Q: The target is a PRD domain-containing protein from Clostridium, and the starting binder is a 63-residue helical minibinder. What surface does the binder cover?
Target sequence: MEISQRLDILLESGVITKEVYYKLIRTVDELKAKHGIEINEENGGMFITHLSAAITRMDKGEPIESLDEIIIEQVKQDKNYGEAMKIMKTLNSVIDIEFPLEEETFIVTHLCSILN
Starting binder sequence: NEDEEKEDIIKVIFDVAMDALEEAYLRMSKSEDEEEKEEAIESALKIAMKLAIALYRKFLKKQ

Folding the sequences together gives this model.
Amino acid sequence: MEISQRLDILLESGVITKEVYYKLIRTVDELKAKHGIEINEENGGMFITHLSAAITRMDKGEPIESLDEIIIEQVKQDKNYGEAMKIMKTLNSVIDIEFPLEEETFIVTHLCSILN
Amino acid sequence: NEDEEKEDIIKVIFDVAMDALEEAYLRMSKSEDEEEKEEAIESALKIAMKLAIALYRKFLKKQ
Repeated sequence: MEISQRLDILLESGVITKEVYYKLIRTVDELKAKHGIEINEENGGMFITHLSAAITRMDKGEPIESLDEIIIEQVKQDKNYGEAMKIMKTLNSVIDIEFPLEEETFIVTHLCSILN
Repeated sequence: NEDEEKEDIIKVIFDVAMDALEEAYLRMSKSEDEEEKEEAIESALKIAMKLAIALYRKFLKKQ
């Protein structure tokens, strides 16, 4: 399965709106163009799925507001944390959402896994 | 090809359901508000229901 097929399934099933669908397409494109990261099903299937849910939560005004501080501190210890935070700035810009710390932490965790 | 499409859809449904369950678990484990816990469970169930209906429409209505 290609990432574009995953996005088609998410849209056709009603999990994401058309607006979210195009934001995720642009996100995949910008990760390749700006950061040299090619998202595929193996490295990015769960990342795309999680990101789609996070955007949807933000659109509803229902972000995750509580996260164990141990988890937040552990992600900062990842060797890829600095690069992942640079990518996170791209995501905030492309998606046009400022993710709160709790949502950011999980997105960055996925990014660190992709970079590994 | 249709078997591969079915497997792809099932994988996406599974991934979305797992993501929704993790969210519900997080909200329930950090909340002292019983109403918030119920809303988290309800949200996860609505997502699962939405996906089940989509699977039914895509594969069972074609028969």

A: It covers a mixed surface. The target offers nonpolar side chains at Met1, Ile9, Leu10, Ile64, Leu67 and Phe106, with charged or polar ones between them at Arg6, His50 and Arg57. The binder's helix 1 does most of the work. Its Val12 and Leu26 meet nonpolar residues, Asp15 pairs with Arg6, Asp19 hydrogen-bonds to His50, and Glu23 pairs with Arg57. All of this, poses and binding effects alike, is the output of a structure prediction model, not of a laboratory test.

Q: Trial 1 makes S43K + K58Y, both on helix 2. Ser43 has no steady target contact, and Lys58 only grazes the target's Glu12. I'm tempted to drop the pair. Would that mean missing a better binder?

A: No, the pair is predicted to bind about the same, so the baseline stays as it is. Tyr58 now rests against the target's Glu12, but Lys43 still reaches nothing, and the binder's Leu26 loses its contact with the target's Leu67. The small gain and the small loss may offset each other.

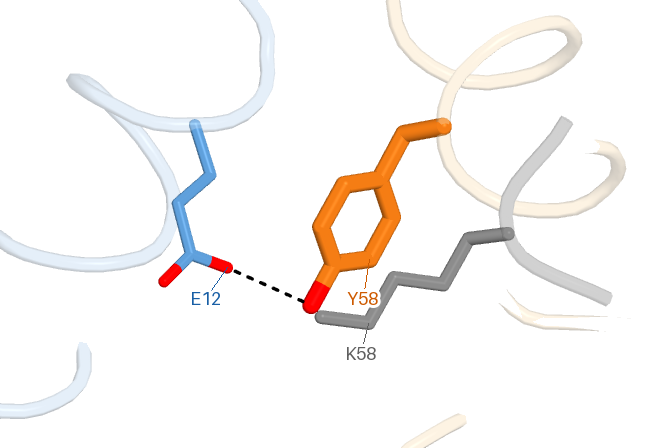
Close-up of K58Y, with the old side chain in gray, the new one in orange and the target's Glu12 in blue. Only one of the repeated predictions is pictured each time, with dashes for its possible hydrogen bonds; the text follows the consensus of the predictions, so the two can differ.

Q: Trial 2 makes K11Q + D19Y on helix 1 and K50H + A54H on helix 2. Would this variant bind the target less well than the baseline?

A: Yes, far less well by prediction, and the baseline stands. Before the swaps, Asp19 hydrogen-bonds to the target's His50, Lys11 sits near the like-charged Arg6, and positions 50 and 54 make no steady contact. Afterwards the model settles on no reliable pose, so there are no new contacts to read. Losing the acid that faces His50 may contribute, but four swaps together can't be separated.

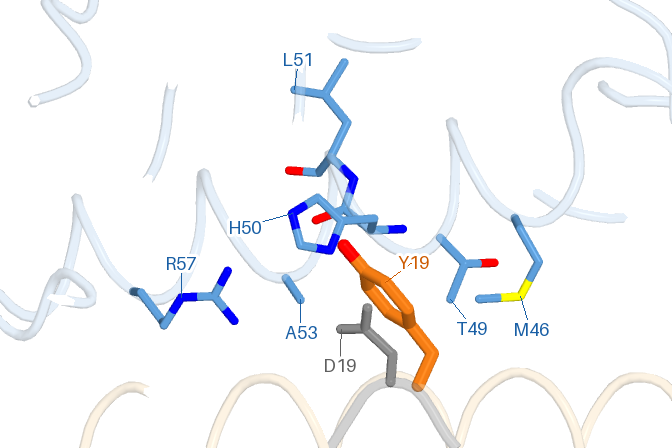
Close-up of D19Y laid onto the earlier design's pose, near the target's Thr49, His50 and Arg57.

Q: Trial 3 makes K11R + V16K + E23Q + R27Y, all on helix 1. Would it be a gain or a loss for binding to the target?

A: A loss, and a large one by prediction; the baseline is unchanged. Val16 lightly touches the target's Leu10 and Thr49, Glu23 pairs with Arg57, and Arg27 hydrogen-bonds to the backbone of Glu62. The variant again gives no pose to trust. Lys16 would bring a charge close to nonpolar Leu10, which is one plausible problem among four swaps.

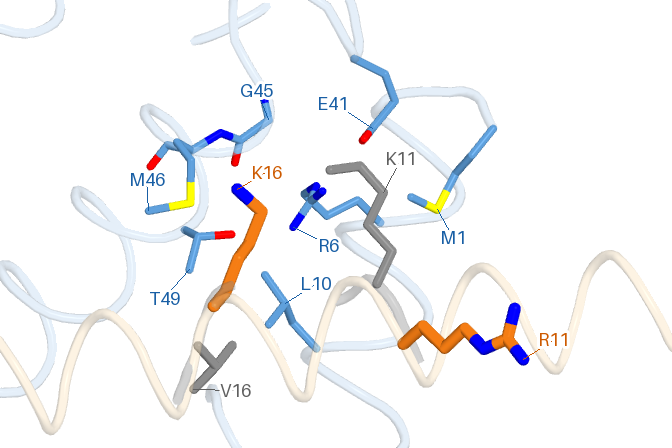
Close-up of K11R and V16K laid onto the earlier design's pose, near the target's Arg6, Leu10 and Thr49.

Q: Trial 4 is a single swap, E23K, at the helix 1 position that pairs with the target's Arg57. I'm tempted to drop it. Would that mean missing a better binder?

A: No, drop it; binding is predicted to decline. Lys23 still lies against the target's Arg57 and Ile64 and gains a hydrogen bond to His50. But it sets a positive charge beside Arg57, where the glutamate had made a salt bridge, and that repulsion is the likely cost. Asp19 picks up a salt bridge to Arg57 but no longer rests against His50, while Arg27 loses its bond to the backbone of Glu62.

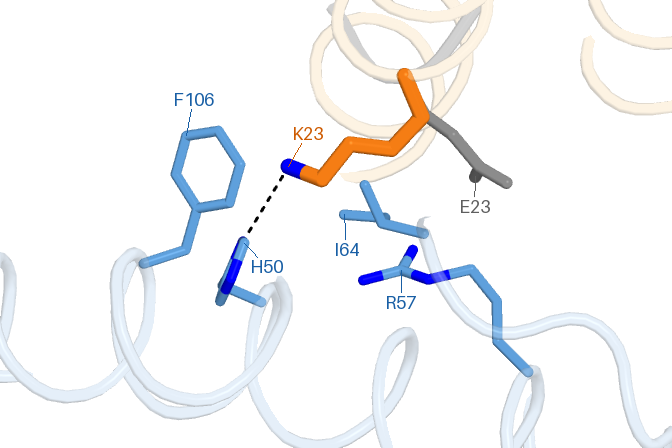
Close-up of E23K, with the target's His50, Arg57, Ile64 and Phe106.

Q: Trial 5 puts threonine at that same position and changes helix 2 as well: E23T + L51A + A54K + K58Y. Would this variant bind the target less well than the baseline?

A: No, it is predicted to bind better, and all four swaps become part of the baseline. Thr23 gives up the salt bridge to the target's Arg57 but keeps Ile64. On helix 2, Lys54 now hydrogen-bonds to the backbone of Gly14 and lies against Val15, while Tyr58 reaches Ile9, Glu12 and Ser13 and hydrogen-bonds to Glu12. Tyrosine's mix of aromatic ring and hydroxyl plausibly suits that mixed patch. K58Y brought no gain alongside S43K, though, so no single swap here earns the credit.

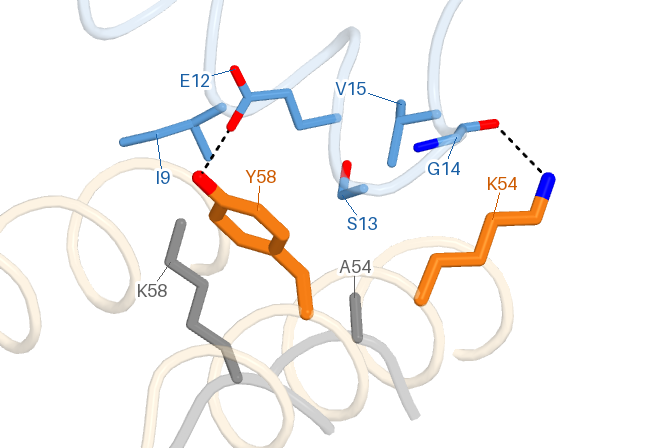
Close-up of K58Y and A54K, with the target's Ile9, Glu12, Ser13, Gly14 and Val15.

Q: Trial 6 makes V16W + D19M on helix 1 and K54H + L55T on helix 2. Would it be a gain or a loss for binding to the target?

A: A loss, predicted to be large, so the baseline holds. Trp16 gains contact with the target's Leu10, Val15, Thr49 and Ala53, and Met19 touches Thr49, His50 and Ala53. Against that, Asp19's hydrogen bond to His50 goes, though Glu22 forms one there. His54 loses both Gly14 and Val15, Thr55 keeps Ser13 but not Val15, and Tyr58 lets go of Ile9 and Ser13. The added nonpolar contact probably doesn't repay what helix 2 gives up.

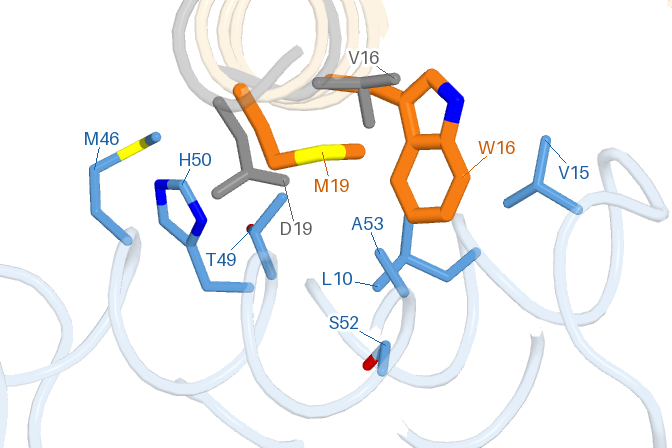
Close-up of D19M and V16W, with the target's Leu10, Val15, Thr49, His50 and Ala53.

Q: Trial 7 makes E39K + A40I on helix 2, where neither residue has a steady target contact. I'm tempted to drop the pair. Would that mean missing a better binder?

A: Yes, keep it; it is predicted to bind better, and both swaps join the baseline. Neither new side chain reaches the target. The one recorded change is at Thr23, which now also meets the target's Phe106. That is a thin explanation, and the contacts don't show which swap matters.

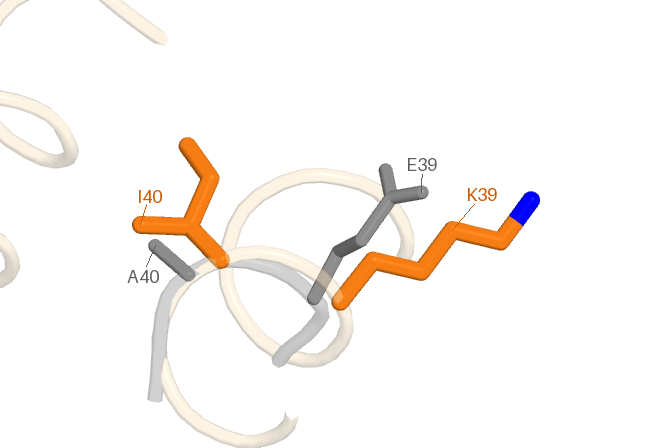
Close-up of E39K and A40I, with no target residue near enough to be drawn.

Q: Trial 8 makes D8A + V16K + E22D on helix 1 and Y58R on helix 2. Would this variant bind the target less well than the baseline?

A: Yes, far less well by prediction, and the baseline stays. Asp8 had rested against the target's Met1, Glu22 had lightly touched Met46, and Tyr58 had held Ile9, Glu12 and Ser13. The model offers no dependable pose for the variant. Arg58 lacks the aromatic ring that had covered this patch, which may hurt, but the four swaps can't be told apart.

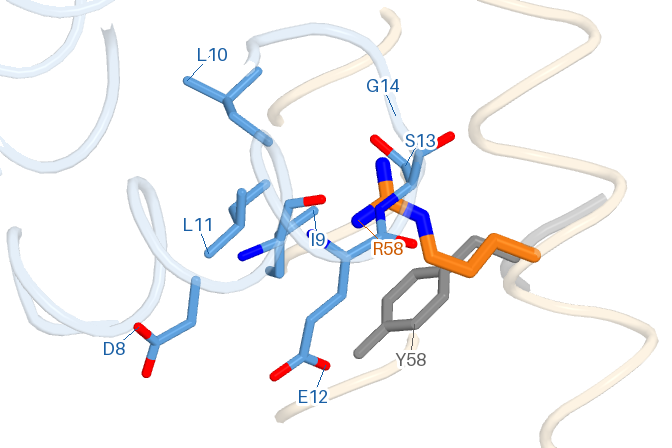
Close-up of Y58R laid onto the earlier design's pose, near the target's Ile9, Glu12 and Ser13.

Q: Trial 9 trades among similar side chains: D8E + I9V + T23L on helix 1 and L55V on helix 2. Would it be a gain or a loss for binding to the target?

A: A loss, and a large one by prediction; the baseline is kept. Glu8 still meets the target's Met1. Val9 loses the target's Ile9, Leu23 keeps Ile64 but not Phe106, and Val55 keeps Ser13 but not Val15. Valine is smaller than isoleucine or leucine, so two positions may now fill less space, though the swaps can't be ranked.

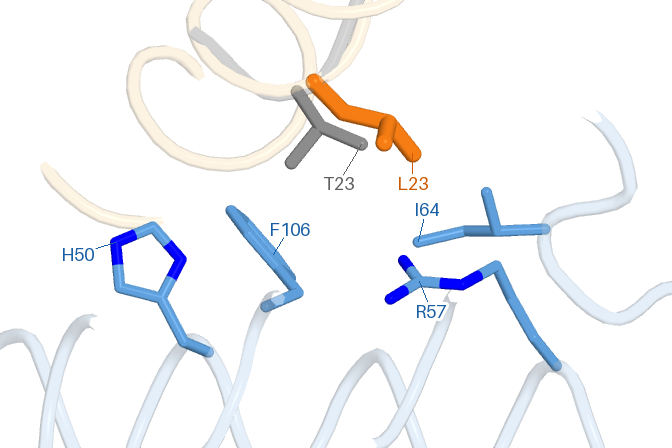
Close-up of T23L, with the target's His50, Arg57, Ile64 and Phe106.

Q: Trial 10 makes I9L + R27Q on helix 1. I'm tempted to drop the pair. Would that mean missing a better binder?

A: No, it is predicted to bind about the same, so the baseline doesn't change. Leu9 loses steady contact with the target's Ile9, while Gln27 stays against Ile64 as Arg27 did. Leucine is as nonpolar as isoleucine, and glutamine is still long and polar, which may be why little changes. Losing the contact at position 9 evidently need not be costly in the model.

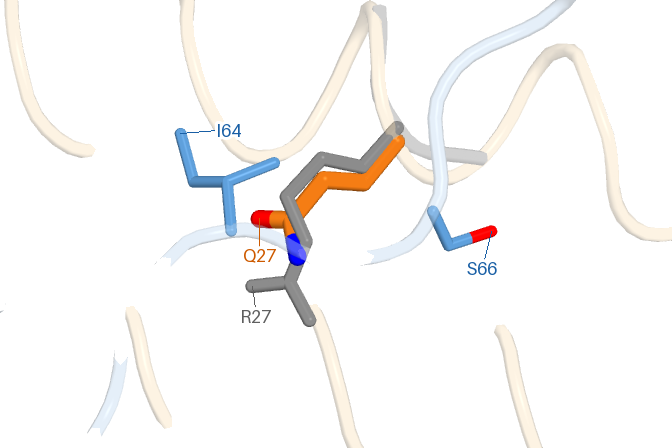
Close-up of R27Q, with the target's Ile64 and Ser66.

Q: Trial 11 is D19F alone, at the helix 1 position facing the target's His50. Would this variant bind the target less well than the baseline?

A: Yes, far less well by prediction, and the baseline stands. Asp19 hydrogen-bonds to the target's His50 and rests against it. With phenylalanine there, no trustworthy pose emerges. Phenylalanine has neither the charge nor the hydrogen-bonding ability of aspartate, a likely reason for the loss, and here no other swap shares the blame.

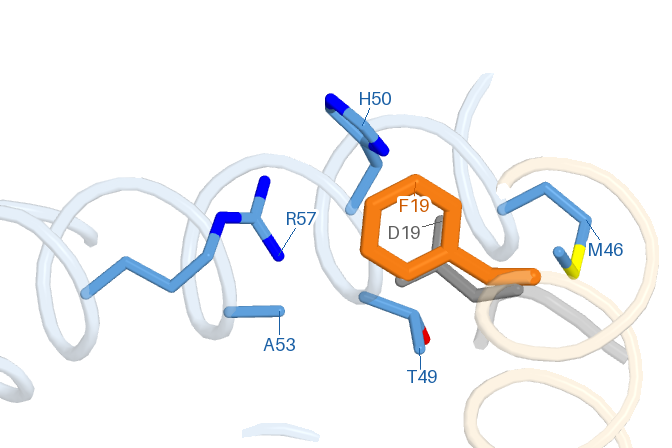
Close-up of D19F laid onto the earlier design's pose, near the target's Met46, Thr49, His50 and Arg57.

Q: Trial 12 is E5L, near the start of helix 1, where Glu5 has no steady target contact. Would it be a gain or a loss for binding to the target?

A: A gain, by prediction, and E5L joins the baseline. Leu5 doesn't reach the target either, and Thr23 even loses its contact with the target's Phe106. The contacts therefore don't explain the improvement.

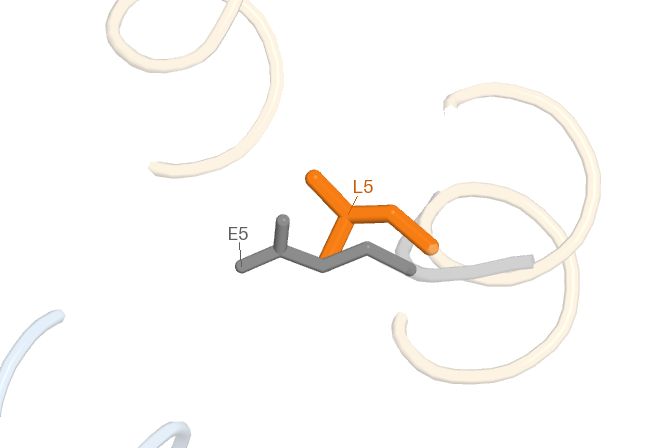
Close-up of E5L, with no target residue near enough to be drawn.

Q: Trial 13 is E38R on helix 2, which reverses a charge at a position without a steady target contact. I'm tempted to drop it. Would that mean missing a better binder?

A: No, it is predicted to bind about the same, and the baseline is unchanged. Arg38 makes no steady contact, just like Glu38. A charge this far from the interface probably has little to act on.

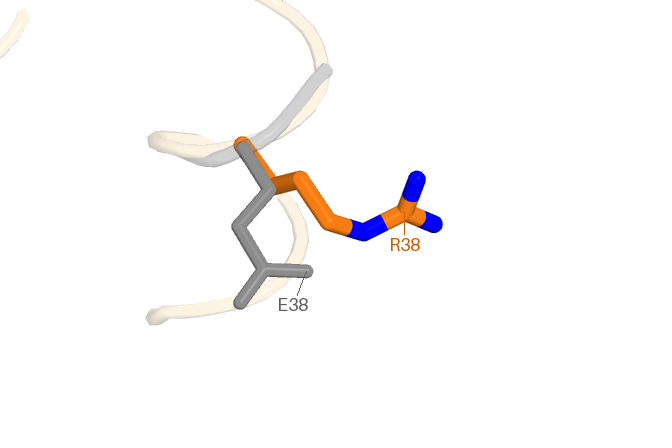
Close-up of E38R, with no target residue near enough to be drawn.

Q: Trial 14 is I9E on helix 1, where the binder's Ile9 meets the target's Ile9. Would this variant bind the target less well than the baseline?

A: Yes, less well by prediction, so the baseline remains. Glu9 only brushes the target's Met1. Nearby, Lys11 loses Met1, and Val12 loses Arg6 and Ile9. Asp15 and Val16 gain Thr49, and Phe59 moves onto the target's Ile9, without making up the difference. A charged side chain is likely a poor match for this nonpolar spot.

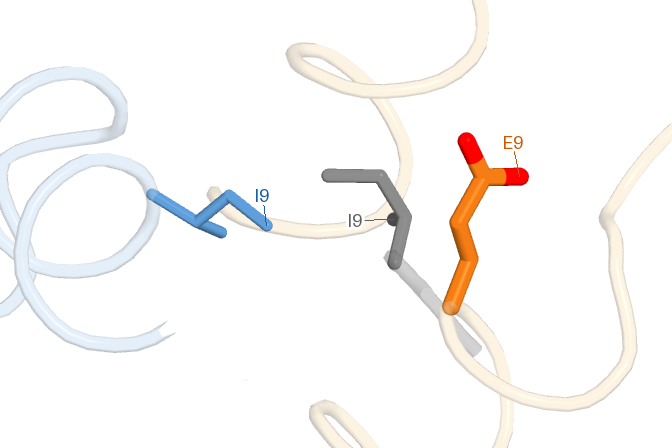
Close-up of I9E, with the target's Ile9.

Q: Trial 15 makes D8E + R27H on helix 1 and L55Y + K62Y on helix 2. Would it be a gain or a loss for binding to the target?

A: A loss, predicted to be large, and the baseline holds. Glu8 keeps the target's Met1, and His27 trades Ile64 for Ser66. Tyr55 loses both Ser13 and Val15, and Tyr62 loses a faint touch on Glu12. Lys54 also leaves Val15, and Tyr58 loses Ile9 and its hydrogen bond to Glu12. Tyrosine may be too bulky for position 55, though four swaps share the result.

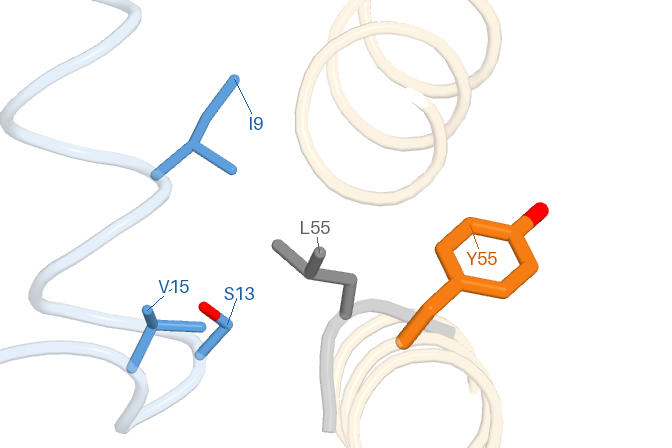
Close-up of L55Y, with the target's Ile9, Ser13 and Val15.

Q: Trial 16 makes D8P + D19E on helix 1. I'm tempted to drop the pair. Would that mean missing a better binder?

A: No, drop it; binding is predicted to decline. That is despite added contacts: Pro8 touches the target's Met1 and Gln5, and Glu19 keeps its hydrogen bond to His50 while adding Met46, Thr49 and a salt bridge to Arg57. Asp15 does come near the like-charged Glu41. Proline often sits poorly within a helix, which may be the cost, but the contacts don't settle it.

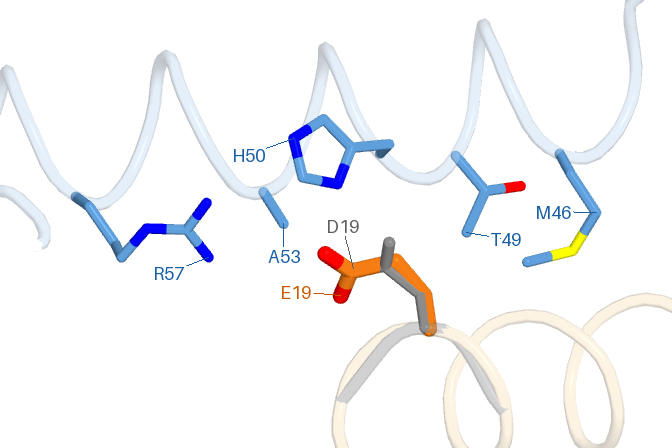
Close-up of D19E, with the target's Met46, Thr49, His50 and Arg57.

Q: Trial 17 is R27F alone, on helix 1, where Arg27 lies along the target's Ile64. Would this variant bind the target less well than the baseline?

A: Yes, far less well by prediction, and the baseline stays. Phe27 finds the target's Ile71, Phe106 and Thr109, but the whole pose shifts. Leu26 loses Phe106, and Lys54 loses both Gly14 and Val15. The large aromatic ring probably claims nonpolar contacts of its own at the expense of the rest of the interface.

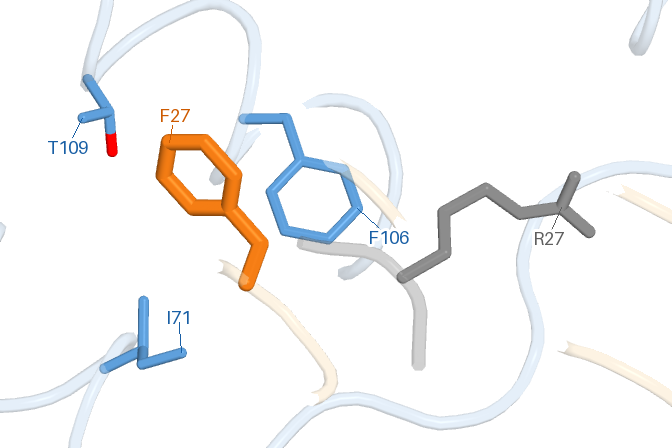
Close-up of R27F, with the old binder laid onto the new pose and the target's Ile71, Phe106 and Thr109.

Q: Trial 18 makes D8N + D15N + E22D on helix 1 and L55R on helix 2. Would it be a gain or a loss for binding to the target?

A: A loss, and a large one by prediction; the baseline is unchanged. Asp15 had formed a salt bridge with the target's Arg6, and Leu55 had rested against Ser13 and Val15. No reliable pose comes back. Asn15 lacks the negative charge that paired with Arg6, a plausible cause that this mix of swaps can't confirm.

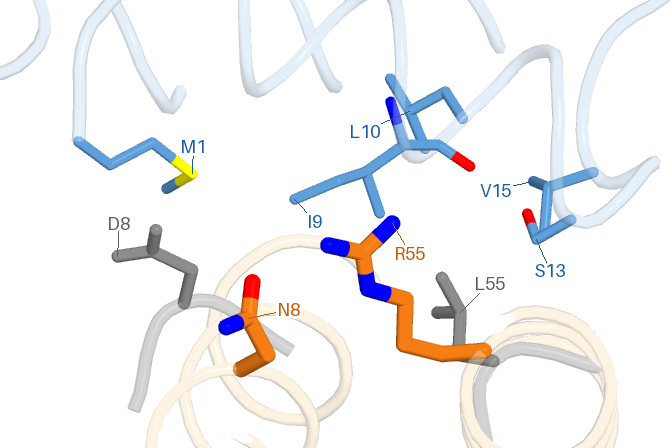
Close-up of L55R and D8N laid onto the earlier design's pose, near the target's Met1, Ser13 and Val15.

Q: Which design ends up best overall?

A: The baseline from trial 12, which carries E5L + E23T + E39K + A40I + L51A + A54K + K58Y. It is predicted to bind far better than the starting design.
Final binder sequence: NEDELKEDIIKVIFDVAMDALETAYLRMSKSEDEEEKEKIIESALKIAMKAAIKLYRYFLKKQ

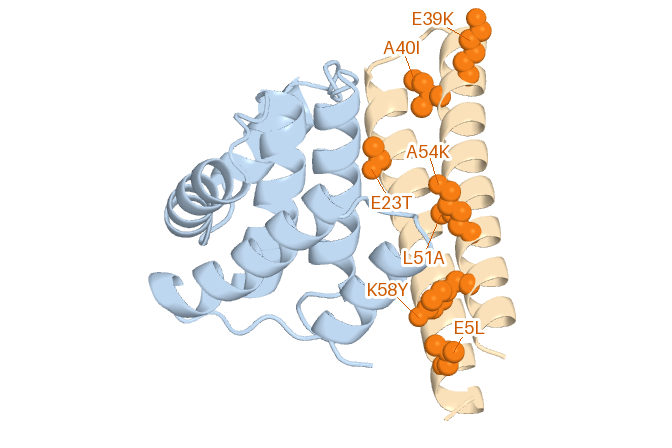
The whole final complex, with the target in pale blue, the binder in pale orange and the side chains that differ from the start as orange spheres.

Q: So what does this target want from a binder?

A: The predictions favor a helix 1 that alternates nonpolar and acidic contacts. Val12 and Leu26 cover the target's nonpolar residues, Asp15 pairs with Arg6, and Asp19 bonds to His50. Position 19 has the clearest evidence: phenylalanine alone is heavily penalized, so keep a short acid there. Position 9 favors a nonpolar side chain; leucine is tolerated alongside R27Q, while glutamate alone costs binding. At 23, avoid lysine beside the target's Arg57; threonine works within a winning set. At 27, keep a long polar side chain, since phenylalanine displaces the pose.

On helix 2, the favored set pairs Lys54 at the Gly14 and Val15 loop with Tyr58 over Ile9, Glu12 and Ser13. Leu55 is best left alone, because every set that replaces it loses badly, though none tests it by itself. The same caution covers Val16. Away from the interface, E5L and the E39K + A40I pair help in the model for reasons the contacts don't reveal, so distant positions deserve testing too. Above all, new contacts aren't enough: several losing variants gain some while giving up others.